Scientist: The target is the putative methyltransferase YdaC from Ktedonobacteraceae: MINDNLFAHPRGILGRLGGQIMARSNRPLYEWTFSLLPIRSGESVLEVGFGAGEAIHMLTHRTQADQVVGIDASTQMLRLAKRRNATALLSGRAQLHQGYAEKLPFPENTFHVAFAINSVQIWADRKAAILELWRVLRPEGILALTFQPRHIKSELDFKAISDQLVFDLTQTGFSDVNLQIKPHKAANILCALGHK

The starting nanobody is: QVQLQESGGGLVQAGGSLRLSCAASGTTISPLQVGWYRQAPGKERELVASITGSGITNYADSVKGRFTISRDNAKNTVYLQMNSLKPEDTAVYYCAVNLVITRMRVEDIDYWGQGTQVTVSS

In silico complex, binder last:
């Protein structure tokens, strides 16, 4: 269990700058995650833990998704993401919610694609969050959980984390569960994929 | 630019009814969180009712059962039906829009209307 989360509670101007720096440093994770996801014209996409809203911004500018929806617990992150995505919010192309992964304020069978990047480690109840993600995905919808565990030093611990995510998806009822790994000098990146 | 235009205020006797309207331009309000606030003289602005894009409503305890918030997406308009009005309901009523969906606190509101006066006489 990894509890170190630099992004959980950014405060004031320092938190605002930290959020922008983190968004830029995470761009390769967003790019890689999107390369694994079939985001098609007319589809609805959910991001859990959108942070400063860079992935929301990329989706609204680079894809033909009809609706780009995000949820994050942090009111400071919502303020940053609101500023970044104001045009998409005003047009209704994007929606941003304050809330928690463990109780998503969306109907069942709503989204074609759902993803979370560097968020699973901060969920209070990972099993409940994954169950909620399963619920809000449409049949044949796809979930991607991307995580770069920068604080993990051993290959054994990295394997333990990745195995646990695959197990959690499988036990929830996702099919075709698989793990993608991208090597990285600082820490390898994993993405657990599942289909509803 | 987003503009909110309230209408429907006025003077009414206690026990009467009014319907307030908030017509929006410069944005489509159907996916947004919209609320009605009121401010009596010398008092803080308070949330009266709110509605989300999915239609979830919330009401202040002081107006539950008497006020109803609703929307007409074709007209890009939100309504507040106010029944069984009391002198305590006398206030300027404001339409408010939040671009993100949160608990509707005054400091989180992105756009305000100009307000419409409601006066309830004894």
């Amino acid at each position: 269990m990894i509890n170190d989360n630099l992004f959980a509670h950014p405060r004031g101007i320092l938190g605002r700058l930290g959020g922008q720096i983190m968004a830029r440093s995470n761009r390769p994770l967003y790019e890689w995650t999107f390369s694994l996801l079939p985001i098609r014209s007319g589809e609805s996409v959910l991001e859990v833990g959108f942070g400063a809203g860079e992935a929301i911004h990329m989706l609204t500018h680079r894809t033909q998704a009809d609706q780009v929806v995000g949820i994050d617990a942090s009111t400071q992150m919502l303020r940053l993401a609101k500023r970044r995505n104001a045009t998409a919010l005003l047009s209704g192309r994007a929606q941003l919610h304050q809330g928690y992964a463990e109780k998503l304020p969306f109907p069942e069978n709503t989204f074609h694609v759902a993803f979370a990047i560097n968020s699973v480690q901060i969920w209070a109840d990972r099993k409940a969050a994954i169950l909620e993600l399963w619920r809000v995905l449409r049949p044949e919808g796809i979930l991607a959980l991307t995580f770069q565990p920068r604080h993990i030093k051993s290959e054994l611990d990295f394997k333990a984390i990745s195995d646990q995510l695959v197990f959690d998806l499988t036990q929830t009822g996702f099919s075709d569960v698989n793990l993608q790994i991208k090597p990285h000098k600082a820490a390898n990146i994993l993405c657990a994929l599942g289909h509803k | 630019q987003v503009q909110l235009q309230e209408s429907g205020g006025g003077l009414v006797q206690a026990g009467g009814s009014l319907r307030l309207s908030c017509a929006a331009s410069g944005t489509t309000i159907s996916p947004l969180q919209v609320g009605w606030y009121r401010q009596a003289p010398g008092k803080e602005r308070e949330l009266v009712a709110s509605i989300t894009g999915s239609g979830i409503t919330n009401y202040a305890d002081s107006v539950k059962g008497r006020f109803t918030i609703s929307r007409d997406n074709a007209k890009n308009t939100v309504y507040l039906q106010m029944n069984s009005l009391k002198p305590e309901d006398t206030a300027v009523y404001y339409c408010a829009v939040n671009l993100v969906i949160t608990r509707m606190r005054v400091e989180d509101i992105d756009y305000w209307g100009q307000g419409t006066q409601v006066t309830v006489s004894s």

Colleague: All structures and binding effects here come from computation, not measurement.

Scientist: Binder V100 touches target L78, K82 and L96, while I101 pairs backbones with target L96 and Q98 and touches H97. Is V100Y with I101H worth synthesizing for tighter binding?

Colleague: No, it is predicted to bind far worse. No reliable pose emerges. Tyrosine may be too bulky there, but either mutation could be responsible.

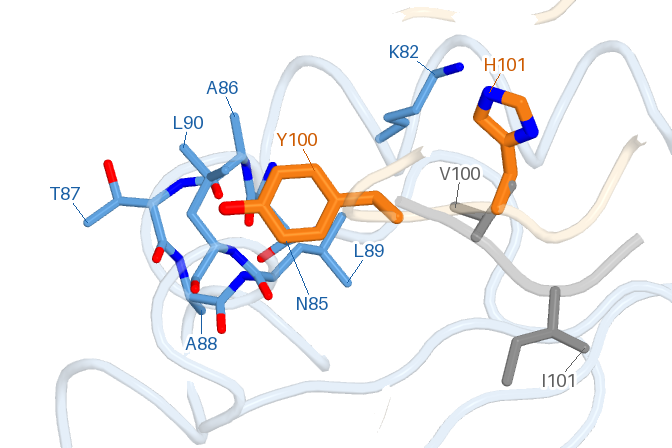
V100Y and I101H are overlaid on the parent's pose near target K82, L89 and L90, with old side chains gray, new ones orange and target residues blue. Each close-up shows one of several predicted models, with close polar atoms joined by dashes; only those that persist from model to model count as bonds in the text.

Scientist: Binder P31 rests against target G92. Does P31T hold on more tightly?

Colleague: Seemingly yes, with a large predicted gain, so it becomes the parent. T31 touches target G92 and Q95. The pose shifts, binder T28 pairs backbones with target L90, and binder T102 meets target L78. Removing proline's rigid ring may let CDR1 settle against the target.

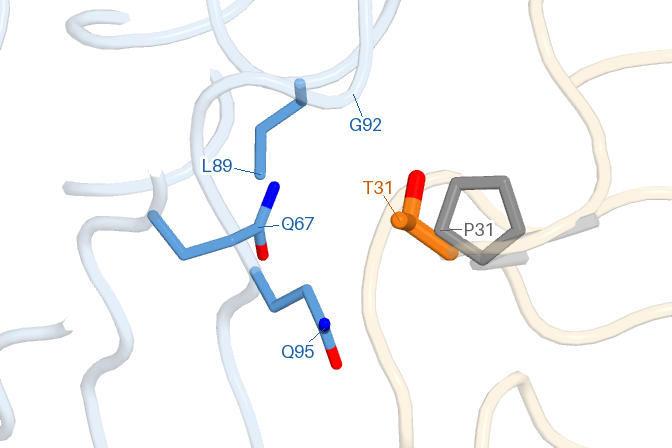
P31T is shown beside target G92 and Q95.

Scientist: Binder T27 hydrogen-bonds to target L90's backbone, and binder I101 lies along the target strand. Would T27S with I101V bind less well than the parent?

Colleague: Yes, less well, by prediction. V101 keeps the strand contacts, but S27 only grazes target L90. The pose shifts and the contacts just gained disappear, so threonine's methyl may help position CDR1.

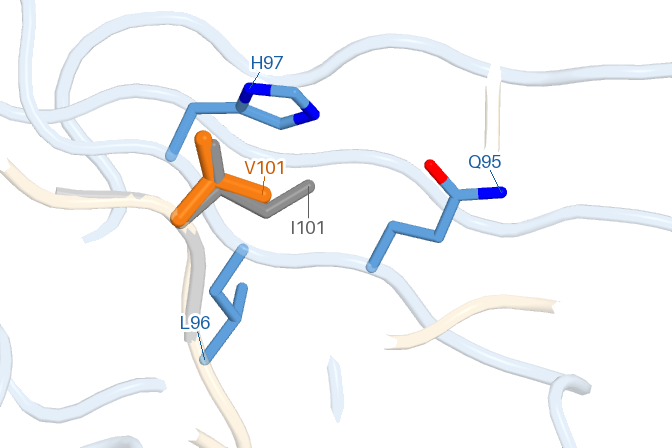
I101V is shown beside target Q95, L96 and H97.

Scientist: Binder L32 grazes target L89, and binder V100 sits among target L78, K82 and L96. Is L32Y with V100T worth making?

Colleague: No, predicted binding is far worse, with no dependable pose. A hydroxyl may be unwelcome between those leucines, or tyrosine may crowd CDR1.

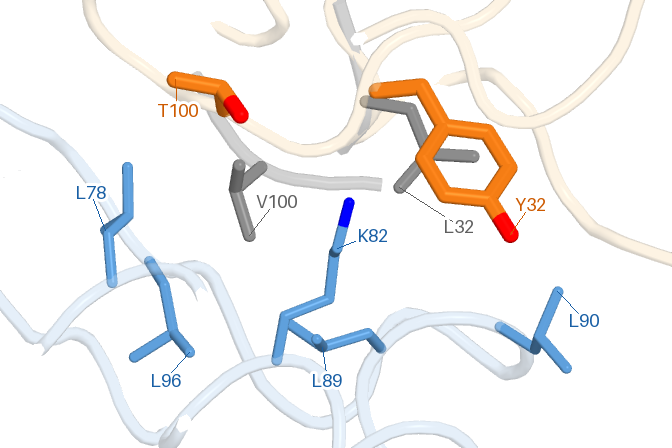
V100T and L32Y are overlaid on the parent's pose near target L78, K82, L89 and L96.

Scientist: Binder S54 and D108 only brush target P105 and K82, respectively. Does S54F with D108E grip more tightly?

Colleague: The predictions say yes, and this becomes the parent. F54 nestles among target V69, Q95, H97, F106, P107, T110 and F111, while E108 makes no lasting contact. Burying the ring in that largely hydrophobic patch probably helps. Binder R105 also stops sitting near the like-charged target R79, though binder D110 loses its packing against target K82.

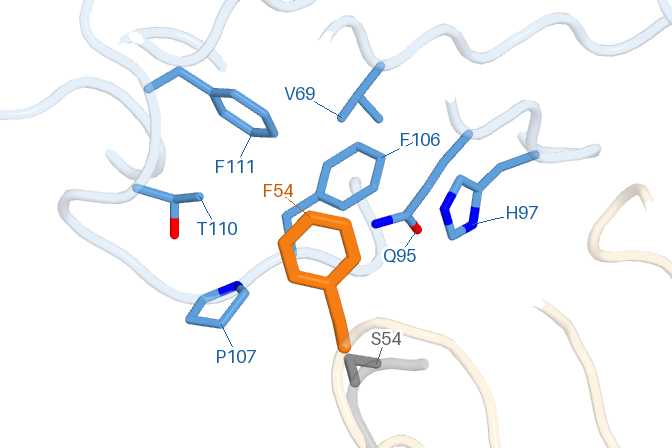
S54F is shown among target V69, H97, F106 and F111.

Scientist: Binder T31 touches target G92 and Q95, and binder F54 fills that patch. Would T31S with F54S bind less well?

Colleague: Yes, far less well in the model. S31 makes a backbone hydrogen bond with target Q95, but S54 has no stable contact. Emptying the patch is the likely main cost.

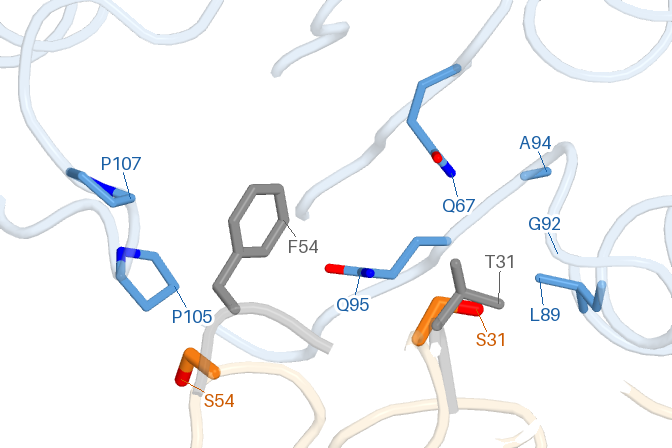
F54S and T31S are shown with target G92, Q95, P105 and P107.

Scientist: Binder T28 pairs backbones with target L90, and binder T31 leans on target G92 and Q95. Is T28H with T31L worth synthesizing?

Colleague: No, it is expected to bind far worse. L31 keeps both neighbors, but H28 loses the backbone bond, and binder F54 loses target V69, Q95 and F111. Larger CDR1 side chains may partly unseat CDR2.

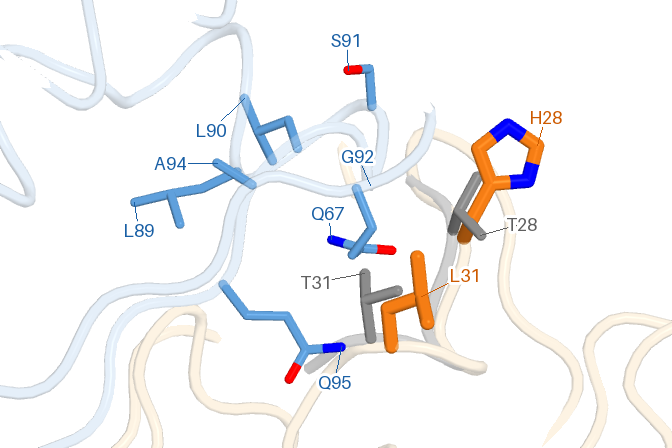
T31L and T28H are shown with target L90, S91, G92 and Q95.

Scientist: Binder F54 occupies the hydrophobic patch, and binder I101 bonds to target L96 and Q98. Does F54S with I101S hold on more tightly?

Colleague: Seemingly not; its predicted grip loosens. S54 touches only target P105, and S101 loses the bond to target Q98. The pose shifts, with CDR1 trading its bonds to target L90 for ones to Q67 and G92. Serines probably bury too little surface.

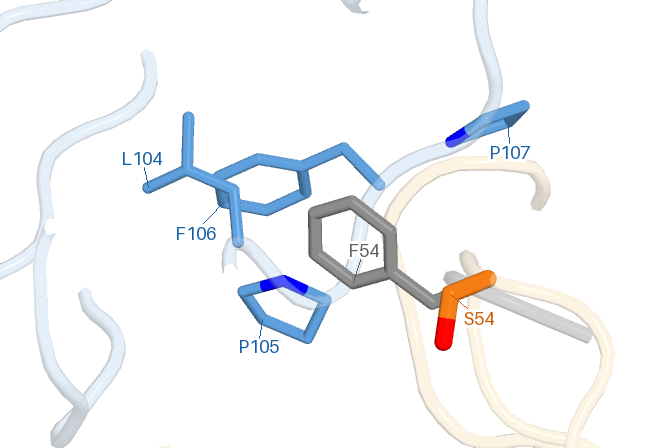
F54S is shown near target P105, F106 and P107, with the parent overlaid on the new pose.

Scientist: Binder T28 has its backbone bond to target L90, while binder R103 has no lasting contact. Would T28V with R103P bind less well?

Colleague: No, it is predicted to bind better, and becomes the parent. V28 keeps the bond and adds packing against target S91 and G92. P103 skims target Q98, and binder E108 gains a salt bridge to target R79. Valine may fit more snugly and proline may stiffen CDR3, but their contributions cannot be separated.

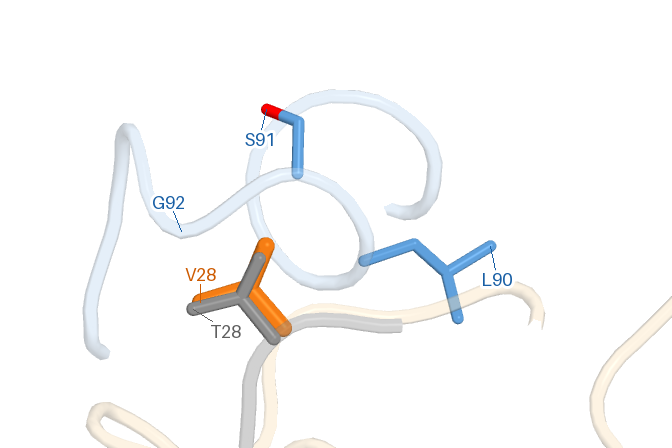
T28V is shown beside target L90, S91 and G92.

Scientist: Binder F54 sits in its patch, and binder I56 touches target P105. Is F54Y with I56L worth making?

Colleague: Probably not; predicted binding looks unchanged, so the parent stays. Y54 keeps target H97, F106, P107 and T110 but loses V69 and Q95. L56 disengages, while binder T102 picks up target L78. The aromatic ring seems to preserve enough packing.

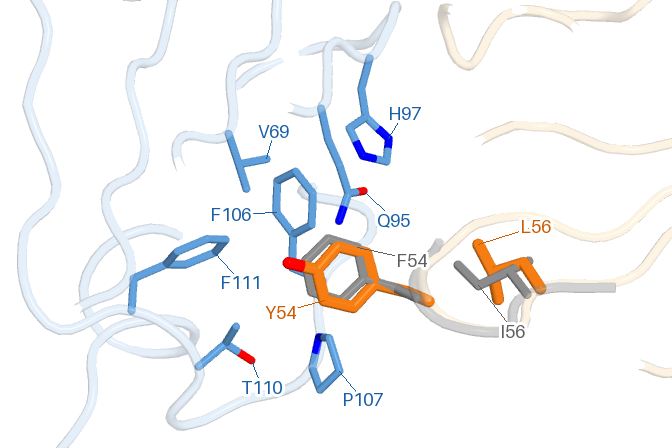
F54Y and I56L are shown with target H97, F106, P107 and T110.

Scientist: Binder I101 pairs with the target strand, and binder Y111 grazes target L90. Does I101V with Y111N grip more tightly?

Colleague: Seemingly not; the modelled grip weakens. V101 keeps the same partners, N111 has no stable contact, and the salt bridge to target R79 disappears. That loss may matter, though which mutation causes it is unclear.

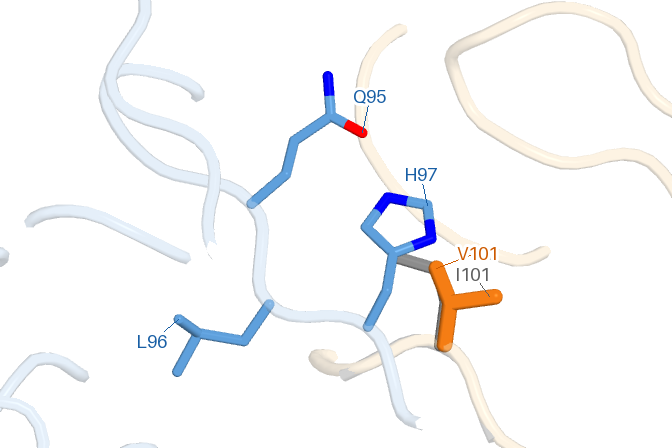
I101V is shown against target Q95, L96 and H97.

Scientist: Binder V28 bonds to target L90 and touches S91 and G92, while binder I101 rests on target H97. Would V28T with I101L bind less well?

Colleague: Yes, the predicted loss is large. T28 keeps the bond but loses the packing, and L101 retains the strand contacts. These contacts alone don't explain so steep a drop.

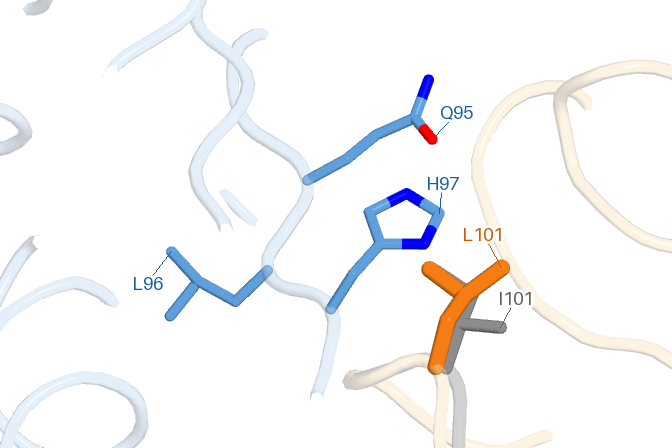
I101L is shown beside target Q95, L96 and H97.

Scientist: Binder G26 brushes target L90, and binder V28 covers target S91 and G92. Is G26L with V28T worth synthesizing?

Colleague: No, it is expected to bind worse. L26 finds no steady partner, and T28 loses both the packing and the backbone bond. This again suggests valine suits that spot, though replacing glycine may also distort the loop.

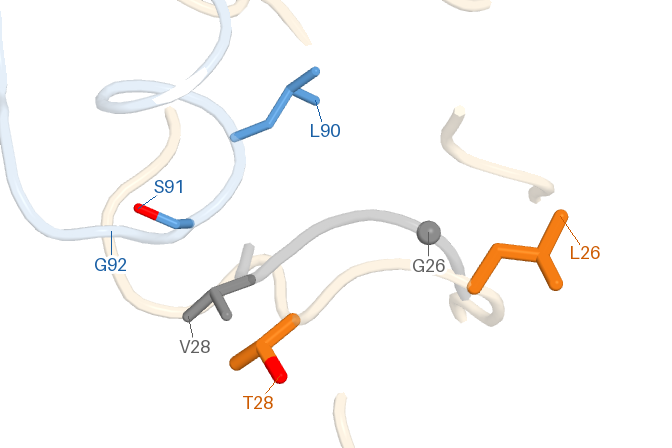
V28T and G26L are shown near target L90, S91 and G92.

Scientist: With binder V28 bonded to target L90 and binder F54 in the hydrophobic patch, does V28I with F54K hold on more tightly?

Colleague: Seemingly not; its computed grip loosens. In a different pose, I28 makes backbone hydrogen bonds with target Q67 and Q95. K54 touches target P105 and F106 but lies near R135, so charge repulsion may compound the loss of the ring.

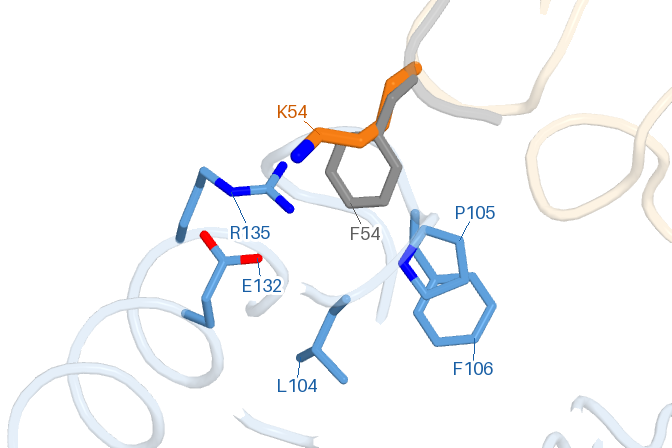
F54K is shown near target P105, F106 and R135, with the parent overlaid on the new pose.

Scientist: Binder G53 just reaches target Q95. Would G53F bind less well?

Colleague: Yes, far less well, by prediction. F53 presses against target Q95, while binder F54 loses target Q95 and H97. The new ring probably displaces its neighbor, or the loop needs glycine's flexibility.

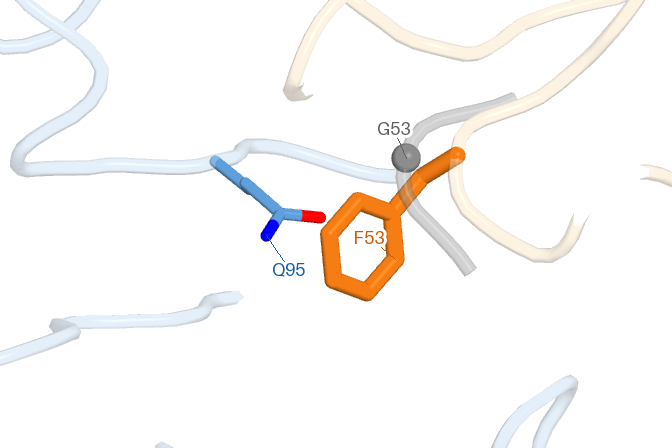
G53F is shown beside target Q95.

Scientist: Which design comes out best overall?

Colleague: The one carrying T28V, P31T, S54F, R103P and D108E. It has a confidently modelled interface and is predicted to bind far better than the start: QVQLQESGGGLVQAGGSLRLSCAASGTVISTLQVGWYRQAPGKERELVASITGFGITNYADSVKGRFTISRDNAKNTVYLQMNSLKPEDTAVYYCAVNLVITPMRVEEIDYWGQGTQVTVSS

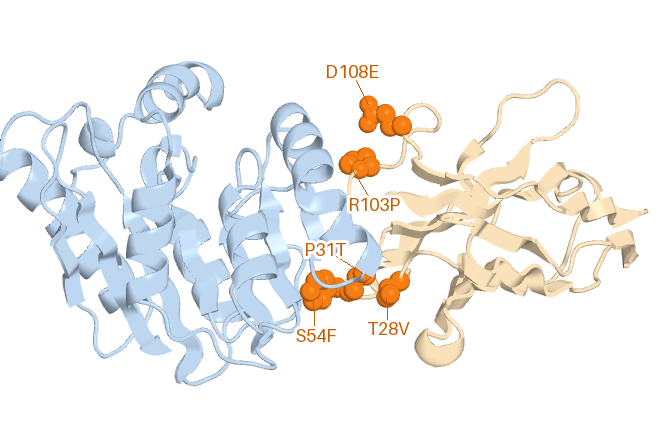
The final complex shows the target in pale blue and the binder in pale orange, with side chains that differ from the start as orange spheres.

Scientist: What does this target want from a binder?

Colleague: The predictions favor an aromatic ring at binder position 54, in the target patch around H97 and F106, with glycine beside it at 53. In CDR1 they favor compact, branched T27, V28 and T31 against target L90 through G92 and Q95. In CDR3, hydrophobic L99 and V100 lie on the target's helical surface, I101 pairs with its strand, and acidic E108 and D110 meet target R79 and K82.

They disfavor serine or lysine at binder position 54, extra bulk at 28, 31 or 53, and the replacements tried at 100 and 101. Only P31T and G53F appear alone, so the other preferences are inferred from paired mutations.